Antibody Fv variants against a CopY family transcriptional regulator

The target is a CopY family transcriptional regulator from Actinomycetes, possibly one domain of it. The binder is an antibody Fv: a heavy chain (prefix H:) and a light chain (L:). Residues without a prefix belong to the target. Numbering runs sequentially along each chain. Every structure and every outcome below is computed, not measured in an experiment.

Target sequence: MHAGEHEEGRRRHGELEGQVLMVLWAADRPLTGAEVHEGLGAPELSYKTVLTVLTRLLGKGRVAREKVGRAFVFRPVPDGSADAAERMARVLARGADRAAVLQGFVDAIGPADEAMLRALLEGRPGRRP

Starting design: VH: QVQLKESGPGLVAPSQSLSITCTVSGFSHPFYSGNWVRQPPGKGLEWLGMITYNGNTYYNSALKSRLSISKDNSKSQVFLKMNSLHTDDTARYYCARGPTGIMQYWGQGTTLTVSS VL: DIQMTQSPASLSASVGETVTITCRASGNVDEDLAWYQQKQGKSPQLLVYYADNLADGVPSRFSGSGSGTQYSLKINSLQPEDFGSYYCQHRHGSSFTFGGGTKLEIK

In silico complex, binder last:
């Protein structure tokens, strides 16, 4: 399936954001914008561009910022939805009777969440583990 | 505490080659480049080149044909090699580190004299 | 390569005065400009990076400014410890050129 030109432009934008996040996750501590710039390995990329991307990620909740001395440092924020989904998958994989675990989960959720789950499953292409 | 120390030969004859080692301590693998800067007696600072965190090298264009910068991360060392020395290469040589050529940390420098 | 023209080459001023040192770049350096101080017999020290960001530990009487091709370092209320040489450096692209320096003498 060919992605549209609109999607391709978005992919180039998201590639730099992904690279910045990878630098932040590779670090063993929060980084200044200058340290993020160094970690990208492209000194010809302007510092303003790096700050623009960090500011965009901050606005999306993908990074957090705090002031240390005179400088801001940045750290990655785990995707809360991805963390929750991973925990759910681990609980399911740990159970000896997956059907019973899934039935219990469905029984525990409310009607609105059940309707949403049904819609998501019906919209999903025929992908099985 | 971050410390940088340059180690070199002190005195070298013209036409020979220079090797200077910068040993870095107190770093916990920050995203910093390694830079080399020299200062002839009574003169200003001259940037020689850098090696980035991920190994890319950049050089002063006037000196590029004679310079080589490398590093050994396992020993926390950055190296400068300069070929075909002239008496004009007499200077104090500094290593310096910081992100993307911003030189936040400096060594004390080592003096090179090029003389017959 | 972008060339840096730093002025003045030397400057004498009294304690308490305000001085300004300038750098002109031969092309746009997009605020990728730093200022360094070098006291007699010592290694350089970073004062300012990205044109106007003061490095940690630098007194607030120092400030950087500028854009495009014109940049300045201002020192308010000079102190005796400010004596020494000052250098700008651009870091735009793959060329990292220092200015010629300014020697500041305190009367």
């Amino acid at each position: 399936m060919h992605a549209g030109e609109h999607e391709e432009g978005r992919r180039r934008h998201g590639e730099l954001e992904g690279q910045v996040l990878m630098v932040l996750w590779a670090a063993d501590r929060p980084l200044t914008g200058a340290e993020v710039h160094e970690g990208l390995g492209a000194p010809e990329l302007s510092y303003k561009t790096v700050l623009t991307v960090l500011t965009r990620l901050l606005g999306k909740g993908r990074v957090a910022r705090e002031k240390v001395g005179r400088a801001f440092v940045f750290r990655p924020v785990p995707d809360g939805s991805a963390d929750a989904a991973e925990r759910m998958a681990r609980v399911l994989a740990r159970g000896a009777d997956r059907a019973a675990v899934l039935q219990g989960f469905v029984d525990a959720i409310g009607p609105a969440d059940e309707a949403m789950l049904r819609a998501l499953l019906e919209g999903r292409p025929g992908r099985r583990p | 505490q971050v410390q940088l120390k340059e180690s070199g030969p002190g005195l070298v004859a013209p036409s020979q080659s220079l090797s200077i080692t910068c040993t870095v301590s107190g770093f916990s693998h920050p995203f910093y480049s390694g830079n080399w800067v020299r200062q002839p007696p009574g003169k200003g600072l001259e940037w020689l080149g850098m090696i980035t965190y991920n190994g890319n090298t950049y050089y002063n264009s006037a000196l590029k044909s004679r310079l080589s910068i490398s590093k050994d991360n396992s020993k926390s060392q950055v190296f400068l090699k300069m070929n075909s020395l002239h008496t004009d290469d007499t200077a104090r040589y500094y290593c310096a580190r910081g992100p993307t050529g911003i030189m936040q940390y400096w060594g004390q420098g080592t003096t090179l004299t090029v003389s017959s | 390569d972008i060339q840096m023209t730093q002025s003045p080459a030397s400057l004498s001023a009294s304690v308490g005065e305000t001085v300004t040192i300038t750098c002109r770049a031969s092309g746009n350096v997009d605020e990728d400009l730093a200022w360094y101080q070098q006291k007699q017999g010592k290694s350089p020290q970073l004062l300012v990076y990205y044109a106007d960001n003061l490095a940690d530990g630098v007194p607030s009487r120092f400030s950087g400014s500028g854009s495009g091709t014109q940049y300045s370092l201002k020192i308010n209320s000079l102190q005796p410890e400010d004596f020494g040489s000052y250098y700008c450096q651009h870091r735009h692209g793959s060329s990292f050129t220092f200015g010629g320096g300014t020697k500041l003498e305190i009367k």

The starting design sits over a helix carrying A34, E35, H37 and E38, the loop after it (G41 to S46), the start of the next helix (Y47, K48), and R70. In CDR-H1, H:F31 packs against V23, A27, L31, E35, E38 and G39, while H:Y32 hydrogen-bonds to E35. In CDR-H3, H:P99 lies against A34 and E35, and H:T100 lies against H37 with a backbone hydrogen bond to E38. H:M50 and H:Y58 cover P43. On the light chain, L:D30 and L:E31 form salt bridges with K48, L:Y50 meets Y47, and L:L54 to L:V58 hold R70.

1. The swap P to I at position H:99, compared with the best design so far, is predicted to give far looser binding. H:P99 packs against A34 and E35 from CDR-H3. With isoleucine, the model settles on no reliable placement, so no new contacts can be read. Isoleucine is also hydrophobic, so the loss of proline's rigidity is a possible reason. The starting design stands.

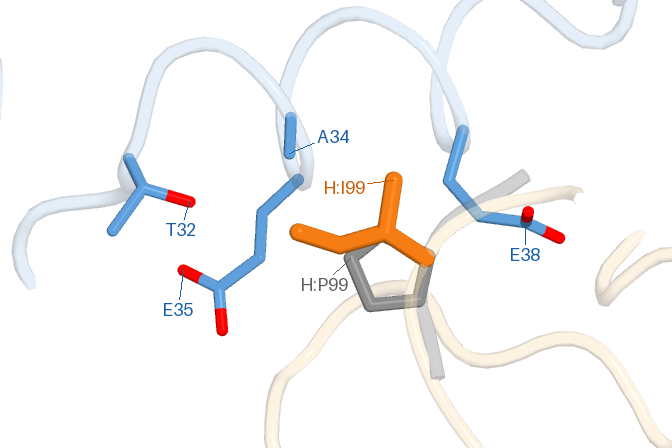
H:P99I laid onto the earlier design's pose, with target residues T32, A34, E35 and E38. These views use one predicted model apiece and draw its polar contacts as dashes; a bond that most other predictions lack is treated as absent in the text.

2. The effect of the swap T to D at position H:100 on binding is predicted to be strongly detrimental. H:T100 sits in CDR-H3 against H37, its backbone bonded to E38. The aspartate mutant yields no dependable pose. A likely reason is charge: aspartate adds a negative group close to E35 and E38. The swap is dropped.

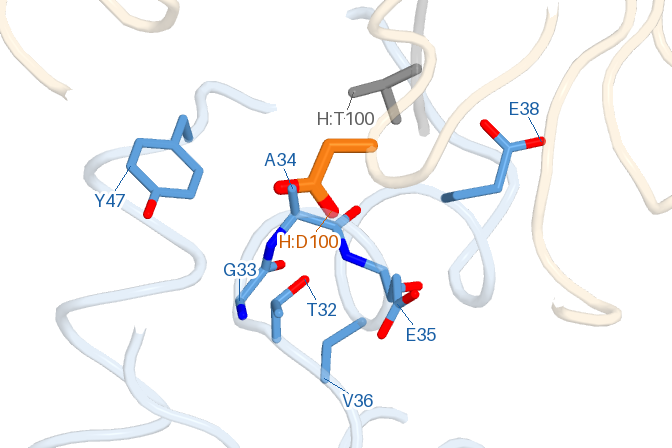
H:T100D laid onto the earlier design's pose, with target residues including A34, E35, E38 and Y47.

3. Note: the swap T to R at position H:100 is expected to weaken the complex with the target greatly. The contacts at stake are again those with H37 and E38, and again the prediction finds no trustworthy arrangement. Arginine's positive charge might seem suited to the nearby glutamates, so charge alone does not account for this result; the much larger side chain may be hard to fit. The swap is not kept.

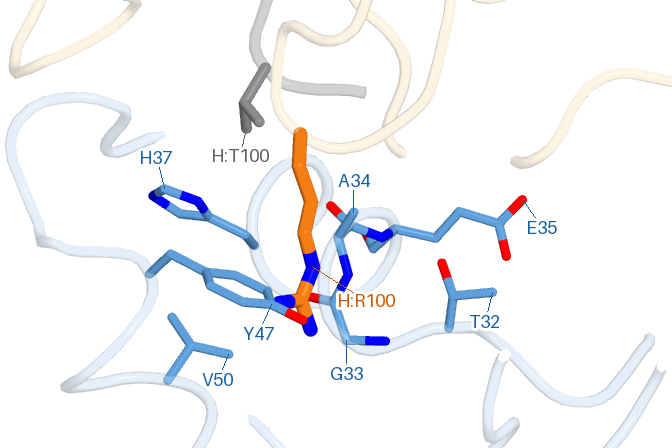
H:T100R laid onto the earlier design's pose, with target residues including A34, E35, H37 and Y47.

4. The swap T to P at position H:100, compared with the best design so far, is predicted to give far looser binding. Threonine's packing on H37 and backbone bond to E38 are replaced by no clear set of contacts. Proline restricts the backbone and lacks its N–H, which may disturb this part of the loop. The starting design still stands.

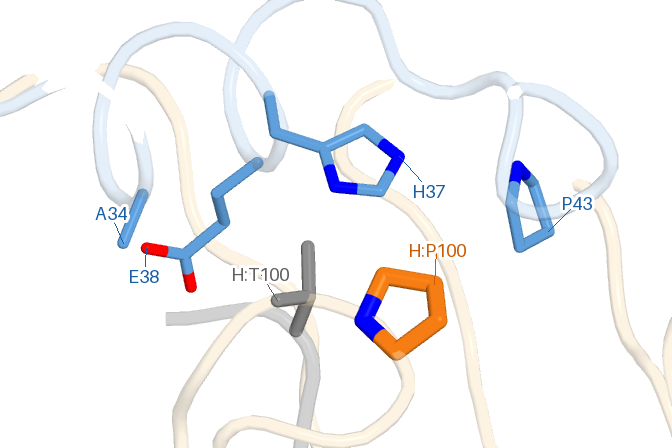
H:T100P in close-up, with target residues A34, H37, E38 and P43.

5. The effect of the swap Y to L at position L:50 on binding is predicted to be strongly detrimental. L:Y50, in CDR-L2, packs against Y47 at the start of a target helix. The leucine mutant has no well-defined pose. Leucine stays hydrophobic but lacks tyrosine's aromatic ring and hydroxyl, and either loss could matter. The swap is discarded.

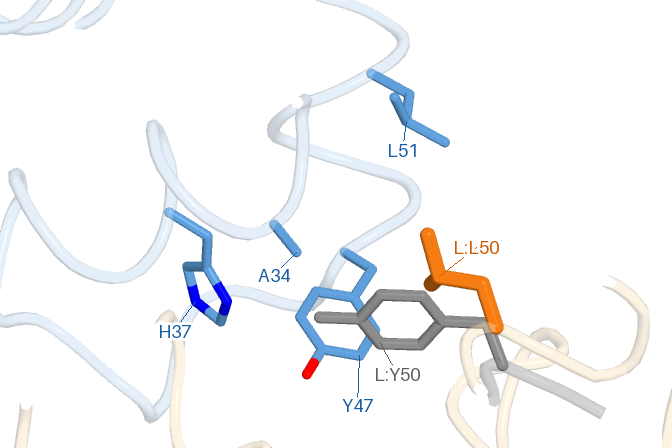
L:Y50L in close-up, with target residues A34, H37, Y47 and L51.

6. Note: the swap Y to L at position H:32 is expected to weaken the complex with the target greatly. H:Y32, in CDR-H1, both packs against E35 and hydrogen-bonds to it. Leucine leaves the model without a convincing pose. It cannot make a side-chain hydrogen bond, a plausible handicap beside a charged glutamate. The swap is not carried forward.

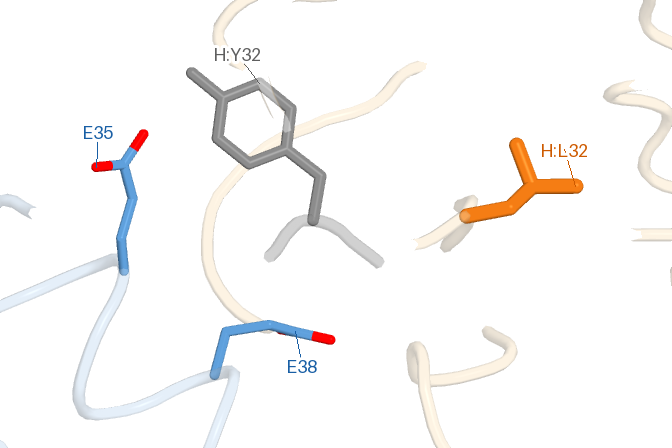
H:Y32L laid onto the earlier design's pose, with target residues E35 and E38.

7. The swap Y to I at position H:32, compared with the best design so far, is predicted to give far looser binding. The same tyrosine contacts with E35 are at stake, and once more no firm pose emerges. Isoleucine, like leucine, offers only a nonpolar side chain here, so the missing polar group may again be the reason. The starting design is retained.

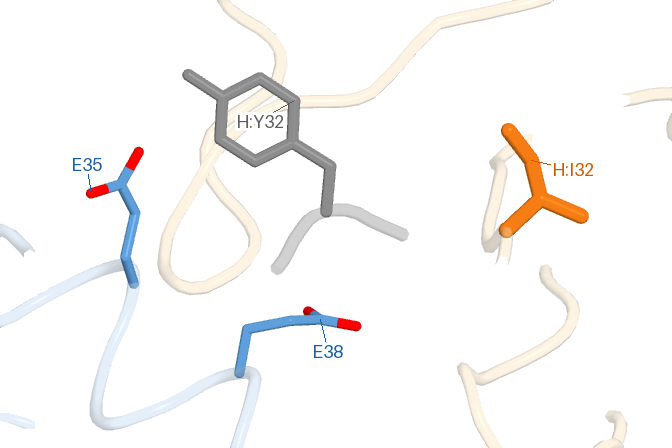
H:Y32I laid onto the earlier design's pose, with target residues E35 and E38.

8. The effect of the swap R to D at position L:91 on binding is predicted to be strongly detrimental. L:R91, in CDR-L3, makes only marginal contact with H37, so little direct contact is available to lose. The aspartate mutant nevertheless has no reliable pose. Reversing the charge near a surface that includes E38 and E44 may be unfavorable. The swap is dropped.

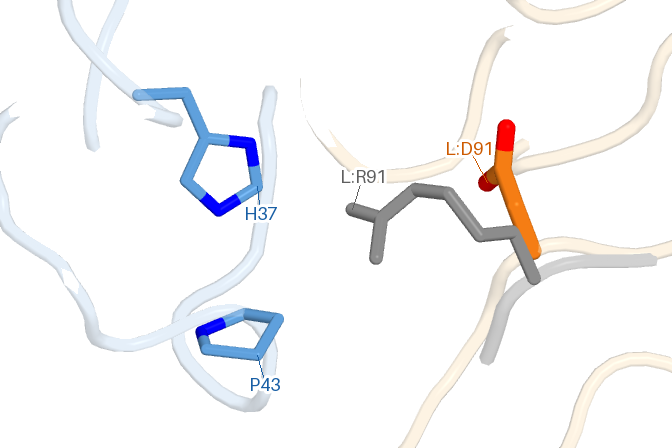
L:R91D laid onto the earlier design's pose, with target residues H37 and P43.

9. Note: the swap Y to N at position H:32 is expected to leave the complex with the target essentially unchanged. Tyrosine's hydrogen bond and packing on E35 disappear, and asparagine makes only a slight contact with E38. Elsewhere, H:H29 gains a hydrogen bond to R29, which may offset the loss. Asparagine is also polar, unlike leucine and isoleucine. The swap is not adopted, so H:Y32 remains.

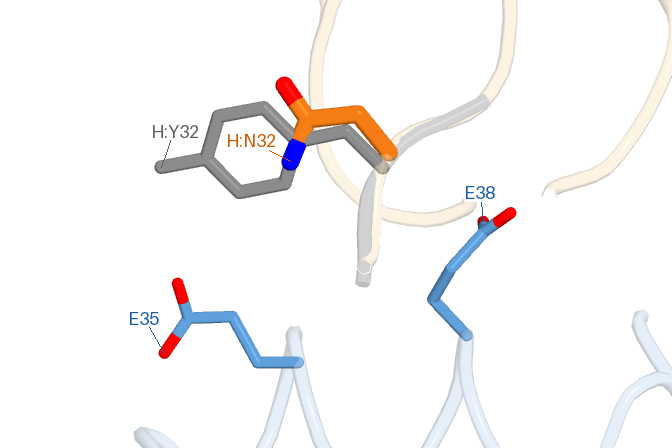
H:Y32N in close-up, with target residues E35 and E38.

10. The swap E to Y at position L:31, compared with the best design so far, is predicted to give far looser binding. L:E31, in CDR-L1, forms a salt bridge with K48. Tyrosine carries no negative charge to replace it, a likely reason for the decline, although the mutant's pose is too uncertain to show what takes its place. The glutamate stays.

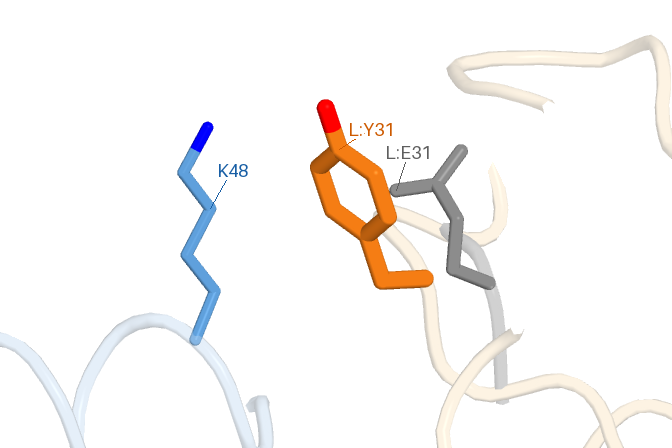
L:E31Y in close-up, with target residue K48.

11. The effect of the swap F to I at position H:31 on binding is predicted to be favorable. H:F31 spreads over V23, A27, L31, E35, E38 and G39; isoleucine keeps only L31, E35 and E38. Meanwhile, the side chain of H:N54 gains a hydrogen bond to the backbone of G39, and H:Y58 loses its bond to E44. The smaller residue may let CDR-H2 sit better against G39. This mutant becomes the best design so far, and H:I31 is carried forward.

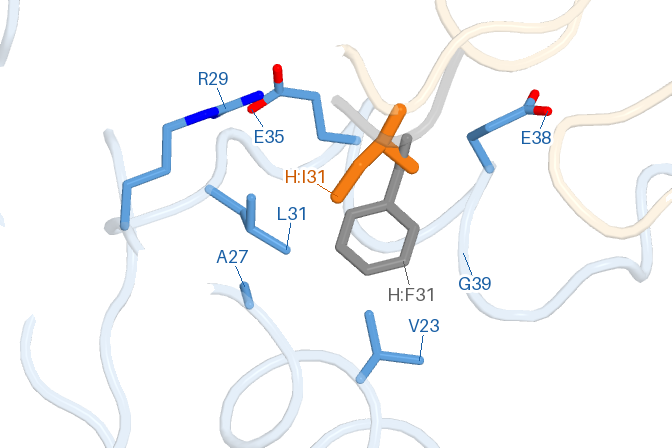
H:F31I in close-up, with target residues including V23, A27, L31, E35, E38 and G39.

12. Note: the swap T to Q at position H:100 is expected to weaken the complex with the target greatly. In the current design, H:T100 packs against H37 and P43 and bonds to E38 through both backbone and side chain. Glutamine keeps most of this and adds packing on E38, while H:Y32 gains packing on E35. L:D32 loses its hydrogen bond to the backbone of Y47. That one loss hardly explains so large a drop, and the contacts leave it mostly unexplained. The swap is rejected.

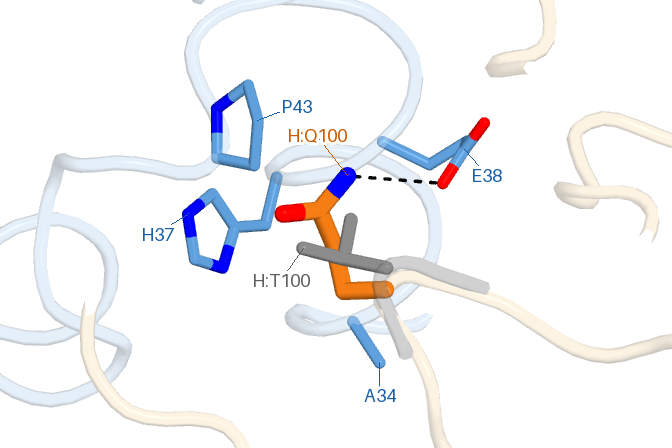
H:T100Q in close-up, with target residues A34, H37, E38 and P43.

13. The swap I to W at position H:31, compared with the best design so far, is predicted to give looser binding. Tryptophan reaches V23, A26, A27, L31, E35 and G39, a broader spread than isoleucine's L31, E35 and E38. Yet H:N54 loses its bond to the G39 backbone, and L:D32 loses its bond to the Y47 backbone. The bulk of the ring may cost more in these polar contacts than it gains in packing. Isoleucine stays.

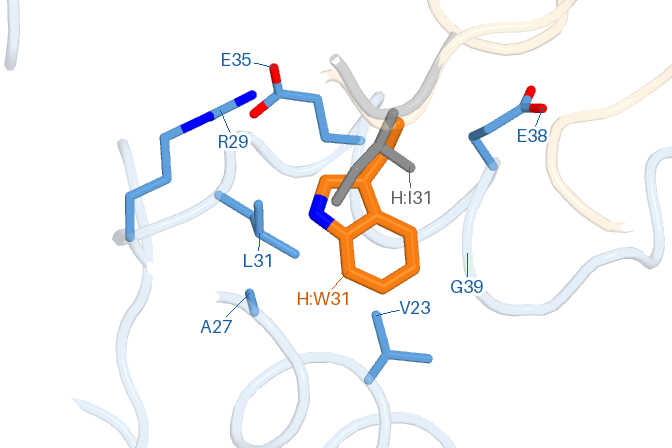
H:I31W in close-up, with target residues including V23, A27, L31, E35, E38 and G39.

14. The effect of the swap T to I at position H:100 on binding is predicted to be favorable. Threonine's side-chain bonds to E38 and its packing on H37 go, but the backbone bond to E38 remains, and isoleucine packs against E38 and P43. H:M50 loses P43, and L:D32 loses its bond to Y47. A compact hydrophobic side chain may suit the surface near P43, although the contact list alone would not foretell a gain. This mutant becomes the best design so far, carrying H:I31 and H:I100.

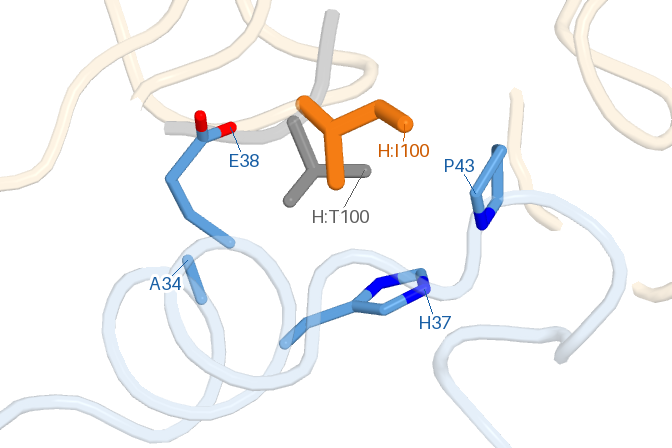
H:T100I in close-up, with target residues A34, H37, E38 and P43.

15. Note: the swap R to T at position L:91 is expected to strengthen the complex with the target. L:R91 now hydrogen-bonds to the backbone of P43 and L45; threonine gives up both bonds and only grazes P43. In return, H:M50 packs against P43, H:N56 bonds to the backbone of G41, and H:I100 packs against G41. The shorter, uncharged side chain may allow the heavy chain to settle closer to this loop. The swap is kept, alongside H:I31 and H:I100.

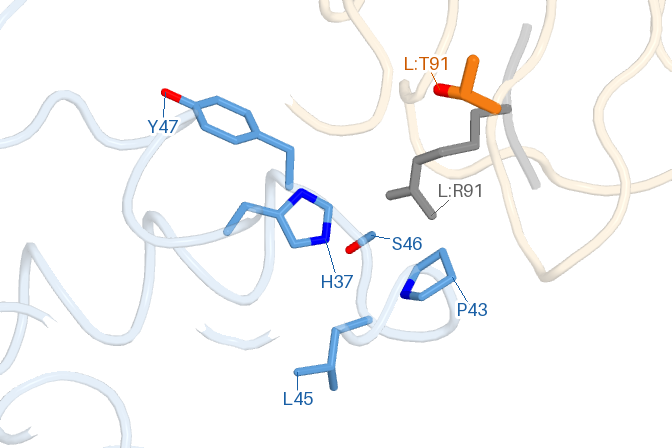
L:R91T in close-up, with target residues H37, P43, L45, S46 and Y47.

16. The swap Y to W at position L:50, compared with the best design so far, is predicted to give far looser binding. Both residues pack against A34 and Y47, so the listed contacts do not explain the drop. Tryptophan is larger and lacks tyrosine's hydroxyl; either difference could contribute. Tyrosine stays.

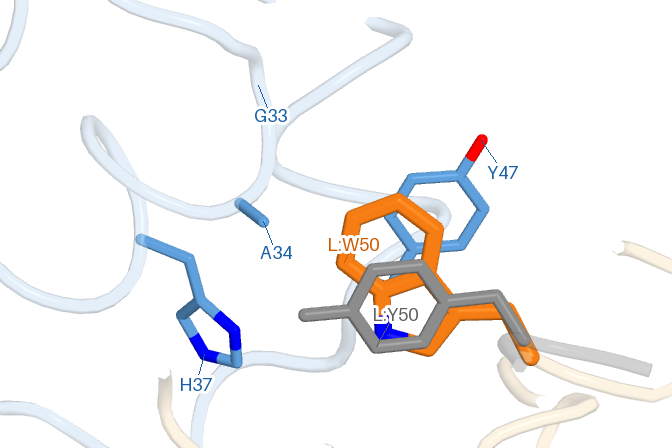
L:Y50W in close-up, with target residues G33, A34, H37 and Y47.

The best design overall combines F to I at H:31, T to I at H:100 and R to T at L:91. It is predicted to bind far better than the starting design, with moderate confidence in its interface.

Final design: VH: QVQLKESGPGLVAPSQSLSITCTVSGFSHPIYSGNWVRQPPGKGLEWLGMITYNGNTYYNSALKSRLSISKDNSKSQVFLKMNSLHTDDTARYYCARGPIGIMQYWGQGTTLTVSS VL: DIQMTQSPASLSASVGETVTITCRASGNVDEDLAWYQQKQGKSPQLLVYYADNLADGVPSRFSGSGSGTQYSLKINSLQPEDFGSYYCQHTHGSSFTFGGGTKLEIK

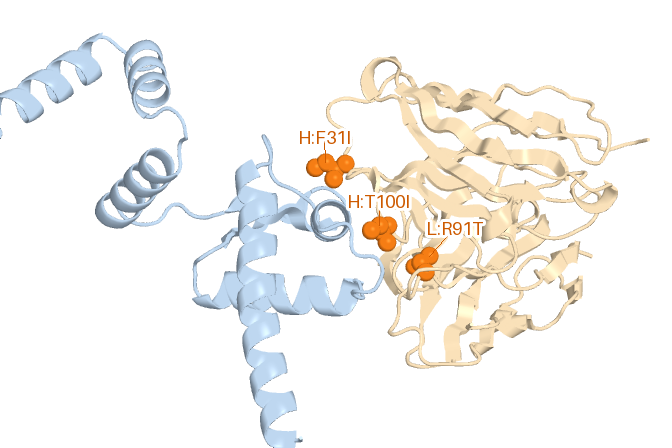
The whole final complex, target pale blue and binder pale orange, with the side chains that differ from the start as orange spheres.

The predictions favor a binder that meets this target with compact hydrophobic side chains at the center and well-placed polar groups around them. At H:31, isoleucine against L31, E35 and E38 is preferred to phenylalanine or tryptophan. At H:100, isoleucine near E38 and P43 is preferred to threonine; aspartate, arginine, proline and glutamine are all best avoided, though the first three were tried only in the starting design. At H:99, proline is preferred to isoleucine.

At H:32, beside E35, a polar side chain appears necessary: tyrosine and asparagine are predicted to perform alike, while leucine and isoleucine fail. On the light chain, an acid at L:31 suits K48, and tyrosine at L:50 suits Y47, with neither leucine nor tryptophan an adequate substitute. At L:91, a small, neutral threonine is favored over arginine, and aspartate is to be avoided. Untested contacts, such as those of H:N54 and H:N56 with the backbone of G39 and G41, look worth preserving, but their individual value remains unknown.